# Designing a minibinder against a bacterial PIN domain protein

The target is a bacterial PIN domain-containing protein. Its binding site spans helices and neighbouring loops, where hydrophobic side chains lie among charged ones.

Target sequence: MPPDSVLYWDSSAVLSALVKDRHSDQAWESARKKAYHLISSLVVAEVHAVLNRMNREGYLADILVKAALEAFSQGPWRLVRLDPLPSDIASLARKWPLRGADLWHLALAVRLKQDLPELGLLTFDRRLNAAAWGEGLWLSVGDGSVGR

The starting binder is a helical miniprotein of 93 residues: MNIFALFFFLMTGDIEGFSDSEKEIIKELREKIDDYYDKVEEKMGFSDHHSHHHDPEHKRELRKKLNKLAEELFREMQEFVDKNPDIINFSLK

A model of the two together, with the target as the first chain:
Amino acid sequence: MPPDSVLYWDSSAVLSALVKDRHSDQAWESARKKAYHLISSLVVAEVHAVLNRMNREGYLADILVKAALEAFSQGPWRLVRLDPLPSDIASLARKWPLRGADLWHLALAVRLKQDLPELGLLTFDRRLNAAAWGEGLWLSVGDGSVGR
Amino acid sequence: MNIFALFFFLMTGDIEGFSDSEKEIIKELREKIDDYYDKVEEKMGFSDHHSHHHDPEHKRELRKKLNKLAEELFREMQEFVDKNPDIINFSLK
């Protein structure tokens, strides 16, 4: 059956799929969903930056950086080469108290939803998740085929 | 390398389509991964304490310990694959 759902992943959600943390089970379950899985170029930059920082700070072994990057390249994610609109960034910044990267993810997801009405934003950050819900970017019931 | 794909599959994969004997192999490998993470938590104290100490020497010693544990895990996984060569293809299912 072709995918009926579209997930845009922020960087934290992707990292939870690549390195074991308290959100990893949900990230892995989401990655297995029959869906189009979208990421931005910002996710690529942040994944590399965070994995290397964890390694430098002694939280992630050298071989696990390799394993995480291999998993990233082999995972279900498709890179969307699109930027958020500056006007969306400005208006969303007035509405939601978000860090710059989270604001970027939100604004891009809002832009993508214009052409992909079924799109939901997947994040484990509480502030970004609340903003995504306020902008109508929640994951629909049709996305919940995993519960079967 | 395919060992990394196997590692990721063991962490994340749905095993519903595997036979009972294949599930037992997956369970044994998952236990090795779980044991690794238990050892990491023990050595880092990560689950119980926040370290205030940002000493570069402490970070270097912690990185050495983490690298040794992770290399031991991947060596054990590779030895298991060497004995059961079909396992490397589980990630392709």

All structures and binding effects described here are predicted by computation, and none has been measured. Each variant is made from the running best, initially the starting binder, and compared with it. Mutations always refer to the binder.

## 1. What does Phe7→Ile do in the first helix?

It is predicted to diminish binding sharply. The binder's Phe7 rests against the target's Leu64 and Ala67, whereas the variant cannot be placed reliably on the target. Isoleucine is also hydrophobic, but its shorter, branched side chain probably cannot cover this patch as the ring does.

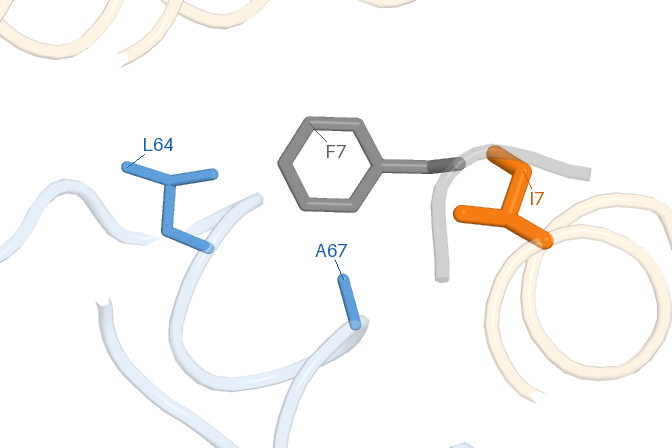
Phe7→Ile, with the old side chain in gray, the new one in orange and the target's Leu64 and Ala67 in blue. Throughout, dashed lines are the polar contacts of just the one model drawn; the text follows the consensus of the predictions, so the two can differ.

## 2. How do Phe8→Trp, Tyr37→Asp and Leu66→Tyr fare together?

The variant underperforms badly in silico. The original residues, one in each of the first three helices, all touch the target: Phe8 at Ala71, Tyr37 at Lys20 and Leu66 at Tyr59. No dependable complex emerges after the changes, so their separate effects cannot be read here.

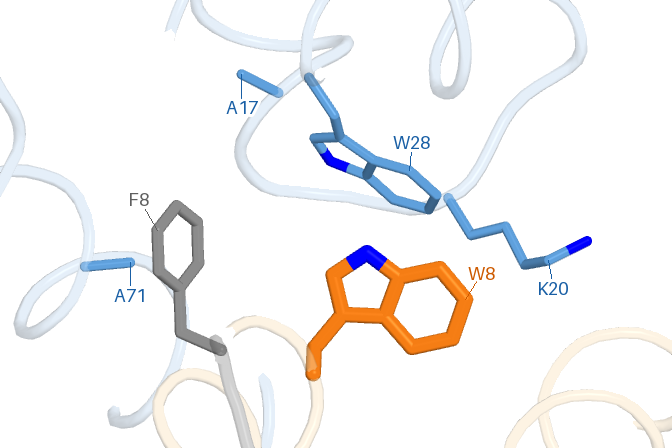
Phe8→Trp, overlaid on the earlier design's pose, with the target's Ala17, Lys20, Trp28 and Ala71.

## 3. What follows from Phe4→Gly, Asp14→Tyr and Ala70→Val?

A far weaker binder is expected, and its placement is uncertain. Phe4, in the first helix, lies across the target's Ile63, Lys66, Ala67 and Glu70, while the binder's loop residue Asp14 and third-helix Ala70 only graze the surface. Glycine removes the ring and tends to loosen helices, making it a plausible but unproven cause.

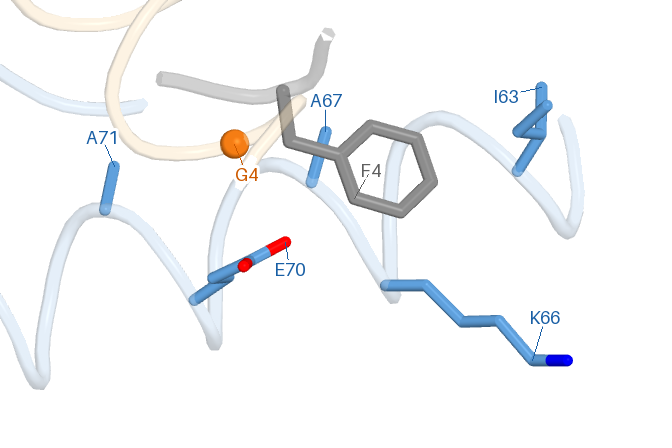
Phe4→Gly beside the target's Ile63, Lys66, Ala67, Glu70 and Ala71.

## 4. How does Asn67→His affect the design?

This third-helix mutation underperforms in silico. The binder's Asn67 hydrogen-bonds to both the backbone and the side chain of the target's Asp62. Histidine loses those bonds and leans on the target's Ala61 instead. The small amide seems to supply a geometry that the ring cannot, and a new contact between binder Ala70 and target Leu64 does not compensate.

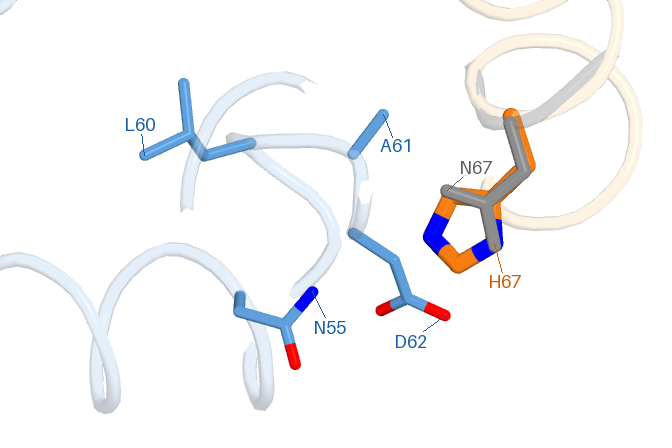
Asn67→His with the target's Asn55, Leu60, Ala61 and Asp62.

## 5. What happens with Phe4→Glu, Arg63→Lys and Phe74→Glu?

Predicted binding falls steeply, with no trustworthy arrangement of the complex. The binder's Phe4 and third-helix Phe74 both cover the target's Ile63, and Phe74 also reaches its Leu64. Charged glutamates are costly to bury against such side chains. That probably matters more than the conservative change at binder Arg63, a third-helix residue that only brushes the target.

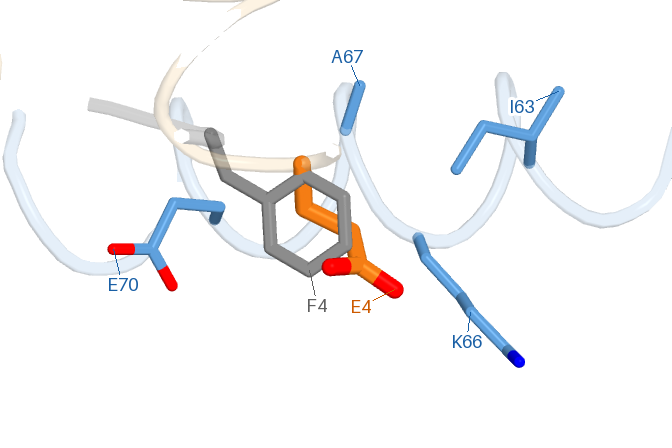
Phe4→Glu near the target's Ile63, Lys66, Ala67 and Glu70.

## 6. What does Phe8→Trp do alone?

It performs about the same in silico and is not kept. Either ring sits against the target's Ala71, so this first-helix position appears to have room for a larger aromatic. The loss in variant 2 therefore more likely comes from Tyr37→Asp, Leu66→Tyr or the combination of mutations.

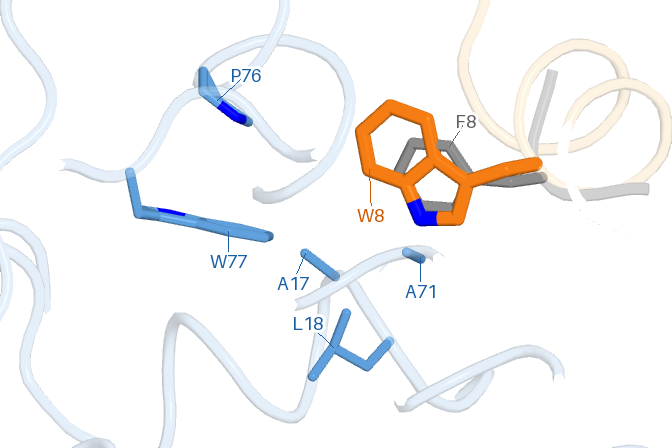
Phe8→Trp among the target's Ala17, Leu18, Ala71, Pro76 and Trp77.

## 7. What comes of Asp14→Trp in the binder's loop?

It is predicted to boost binding, and the variant becomes the running best. Aspartate hardly reaches the target's Arg32, but tryptophan lies against both that residue and Trp28. A broad indole suits an aromatic neighbour and arginine's flat, charged end, which may explain the gain. Elsewhere, binder Asp34 gains a salt bridge to target Lys20, while binder Thr12 loses its backbone hydrogen bond to Arg32.

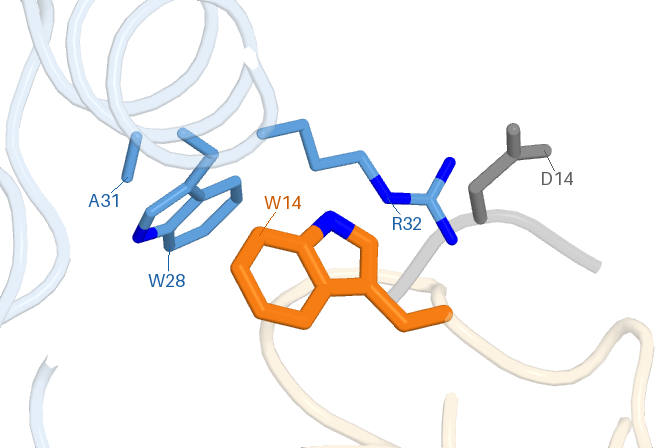
Asp14→Trp with the target's Trp28, Ala31 and Arg32.

## 8. How does the first helix take Met11→Gln?

Predicted binding is essentially unchanged, so methionine stays. Met11 touches the target's Lys20 and Trp28, and glutamine retains only Trp28. A polar side chain of similar length seems adequate, and the Lys20 contact may contribute little.

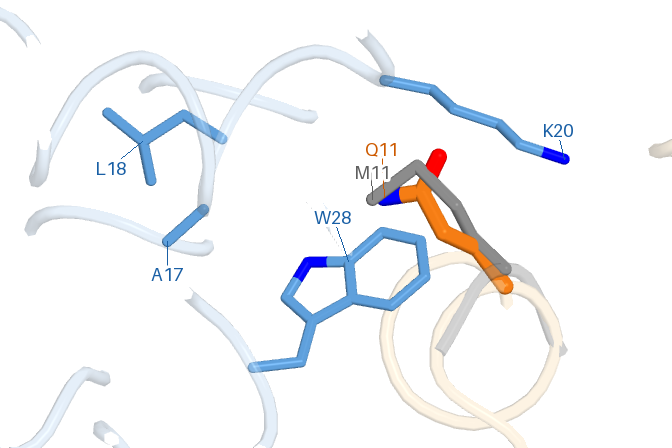
Met11→Gln beside the target's Ala17, Leu18, Lys20 and Trp28.

## 9. What is the effect of Ala5→Leu, Tyr37→His and Leu62→Arg?

The variant outperforms the running best in silico, and all three mutations carry forward. In the first helix, Leu5 reaches the target's Glu70 and Gln74, where alanine has no steady contact. His37 meets the target's Lys20 just as tyrosine does.

In the third helix, Leu62 only skims the target's Gly58. Arginine extends along the target's Gly58 and Tyr59, hydrogen-bonding to Tyr59 and to the backbone of Glu57 and Gly58. Such a long donor suits exposed backbone carbonyls, although no single mutation can take the credit. Binder Leu66 also gains the target's Leu60 and Ala61, while binder Asp34 loses its salt bridge and Arg63 its contact with Gly58.

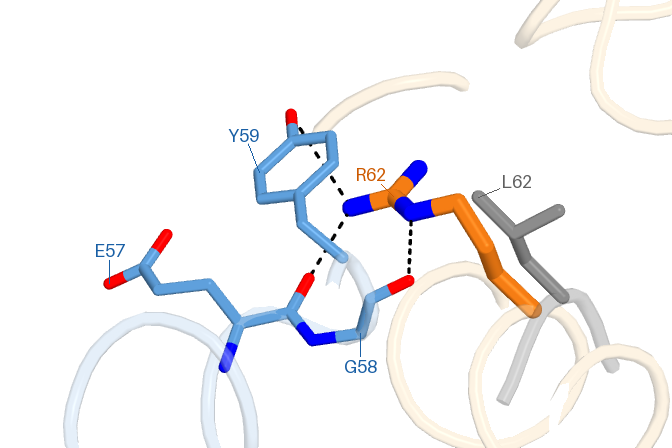
Leu62→Arg alongside the target's Glu57, Gly58 and Tyr59.

## 10. What does Asn2→Asp do near the start of the chain?

The variant is expected to bind about as well, and is not adopted. Asn2, in a loop, hydrogen-bonds to the target's Glu70, whereas aspartate sets a like charge beside it. These contacts suggest a penalty and do not explain the even result.

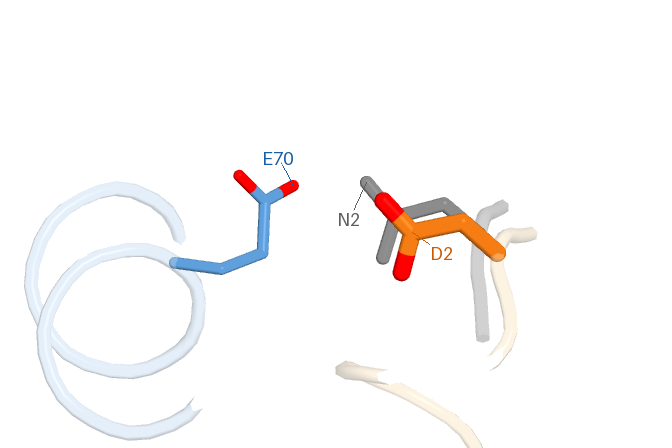
Asn2→Asp next to the target's Glu70.

## 11. How do Glu16→Asp and Asn67→Arg fare?

Together they are predicted to diminish binding greatly. Shortening loop residue 16 removes a marginal contact with the target's Arg32. Arg67 forms a salt bridge with the target's Asp62 but gives up asparagine's hydrogen bonds, including the backbone bond. Binder Phe4 also loses target Ala67, and binder Met11 loses target Trp28. Alongside variant 4, this suggests that fit matters more than charge at position 67, though the arginine is not tested alone.

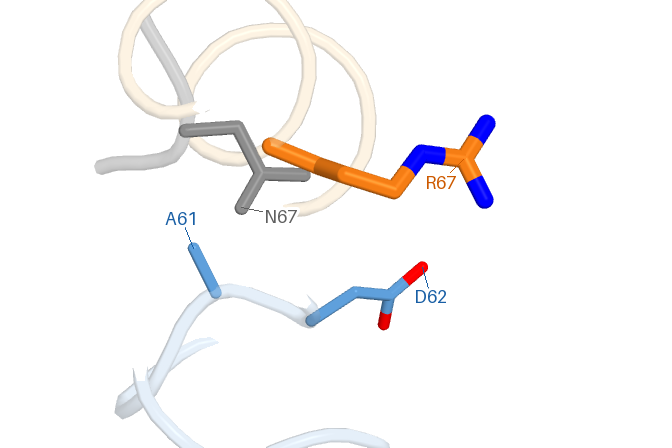
Asn67→Arg with the target's Ala61 and Asp62.

## 12. What results from Met11→Val, Glu16→Gln and Arg63→Lys?

The variant is expected to be a weaker binder, and the contacts do not show why. Val11 still touches the target's Trp28, and Gln16 still grazes its Arg32. Lys63 preserves the hydrogen bond to target Asn55 and the salt bridge to target Asp62, while also reaching Gly58. Valine's poorer fit to helical backbones is one possible cause.

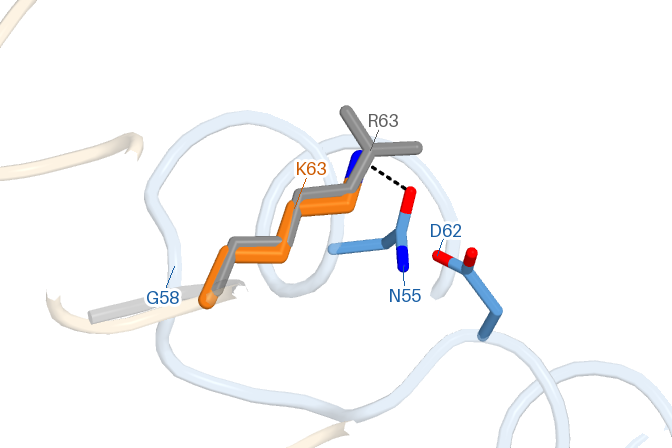
Arg63→Lys near the target's Asn55, Gly58 and Asp62.

## 13. Where do Phe4→Leu, Lys59→Glu and Phe74→Ile lead?

The combination underperforms in silico. Leu4 keeps the same target neighbours as phenylalanine, but Ile74 holds only the target's Ile63 and loses Leu64. In the third helix, Glu59 replaces a salt bridge to the target's Glu57 with a close pair of negative charges. Repulsion and thinner hydrophobic cover could both contribute.

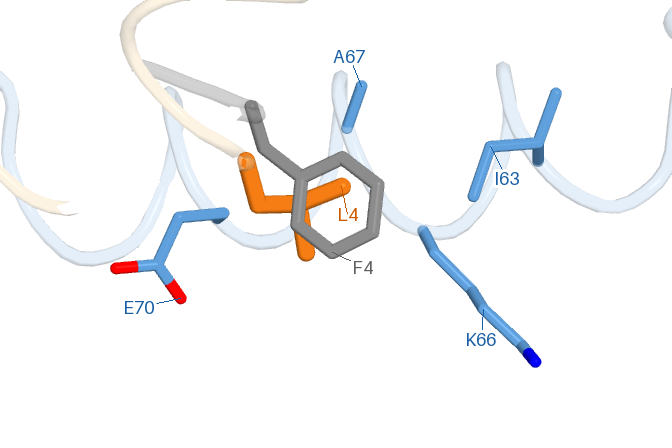
Phe4→Leu against the target's Ile63, Lys66, Ala67 and Glu70.

## 14. What do Phe4→Tyr, Lys27→Glu and Leu66→Gln do together?

They are predicted to diminish binding. Tyr4 loses the target's Ala67, while second-helix position 27 has no steady contact before or after. Leu66 lies along the target's Tyr59, Leu60 and Ala61, and glutamine exchanges that cover for a hydrogen bond to the Leu60 backbone. This may be a poor trade on a nonpolar surface, though binder Met11, Trp14 and His37 lose contacts too.

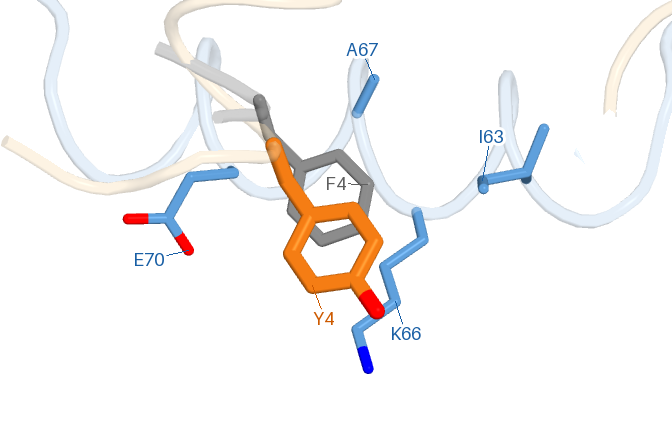
Phe4→Tyr with the target's Ile63, Lys66, Ala67 and Glu70.

## 15. What do Phe4→Tyr and Leu66→Met do together?

This variant is expected to be a stronger binder and becomes the running best. Tyr4 retains all of phenylalanine's neighbours, and Met66 covers the target's Tyr59, Leu60 and Ala61. Flexible methionine may fit that loop more closely, but the contacts do not clearly explain the gain. Binder Arg63 regains target Gly58, while Arg62 loses its hydrogen bond there, and binder Tyr36 and Phe74 lose target Leu64.

Neither mutation is isolated. Since variant 14 also carries Tyr4, its loss probably involves Gln66 or Glu27.

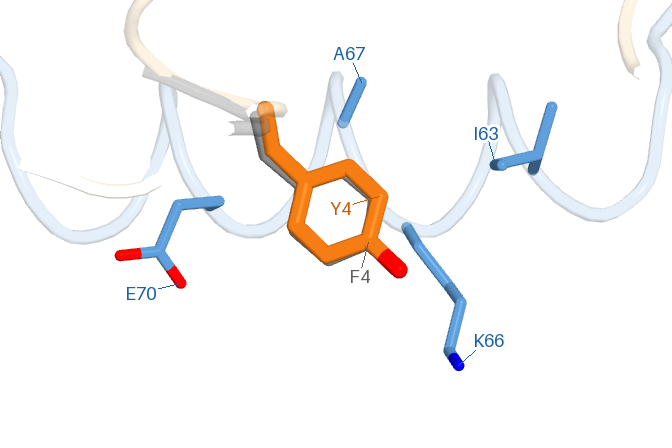
Phe4→Tyr beside the target's Ile63, Lys66, Ala67 and Glu70.

## 16. How does Thr12→Ser affect the first helix?

The variant is roughly level in silico, so threonine remains. Serine still touches the target's Trp28 and adds a backbone hydrogen bond to its Arg32. Meanwhile, binder Trp14 loses Trp28, and binder Glu16 loses a salt bridge to Arg32. These changes may offset one another.

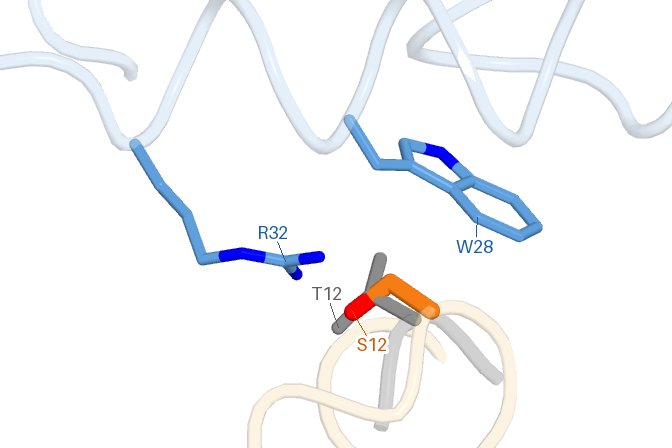
Thr12→Ser with the target's Trp28 and Arg32.

## 17. What does Phe74→Leu do in the third helix?

It underperforms by a wide margin in silico and is dropped. Leucine still touches the target's Ile63, but binder Tyr4 loses Ile63 and Ala67, and binder Met11 loses target Trp28. The binder's Leu5, Phe7 and Phe8 gain the target's Ala71, Ile63 and Leu18, respectively, as they do in variants 11, 13 and 14. The Phe74 ring may therefore help hold the first helix in position.

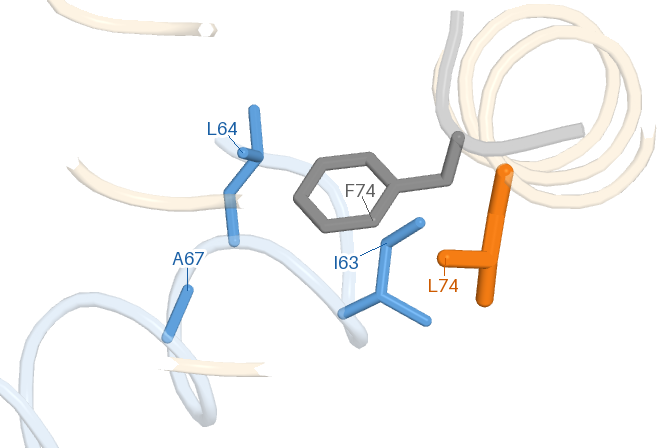
Phe74→Leu near the target's Ile63, Leu64 and Ala67.

## Which design comes out best?

Variant 15 is the overall best. It carries Phe4→Tyr, Ala5→Leu, Asp14→Trp, Tyr37→His, Leu62→Arg and Leu66→Met. It far outperforms the starting binder in silico, and its interface is predicted with confidence.

Final sequence: MNIYLLFFFLMTGWIEGFSDSEKEIIKELREKIDDYHDKVEEKMGFSDHHSHHHDPEHKRERRKKMNKLAEELFREMQEFVDKNPDIINFSLK

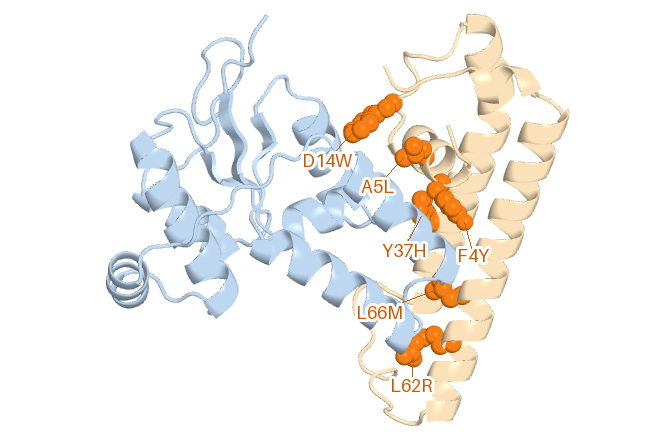
The whole final complex, with the target in pale blue, the binder in pale orange and side chains that differ from the start as orange spheres.

## What does this target want from a binder?

The predictions favor aromatic cover over the target helix running from Ile63 to Ala71: tyrosine or phenylalanine at binder position 4, phenylalanine at 7 and 74, and phenylalanine or tryptophan at 8. They also favor tryptophan at 14, against the target's Trp28 and Arg32. Nearby, binder positions 11 and 12 tolerate glutamine and serine, respectively.

Along the target's stretch from Glu57 to Asp62, the preferred design places asparagine at binder position 67 for hydrogen bonding, hydrophobic methionine at 66, and positive side chains at 59, 62 and 63. Of these, only position 67 is tested alone. Leu5 and His37 likewise have support only as part of a group.

The predictions argue against replacing the rings at 7 or 74 with smaller aliphatic side chains, or Asn67 with a bulkier residue. Less directly, they discourage glycine at 4, acidic residues over the hydrophobic patch or beside the target's Glu57, and glutamine at 66. A new salt bridge or hydrogen bond is no assurance of better predicted binding when it displaces a contact that already fits.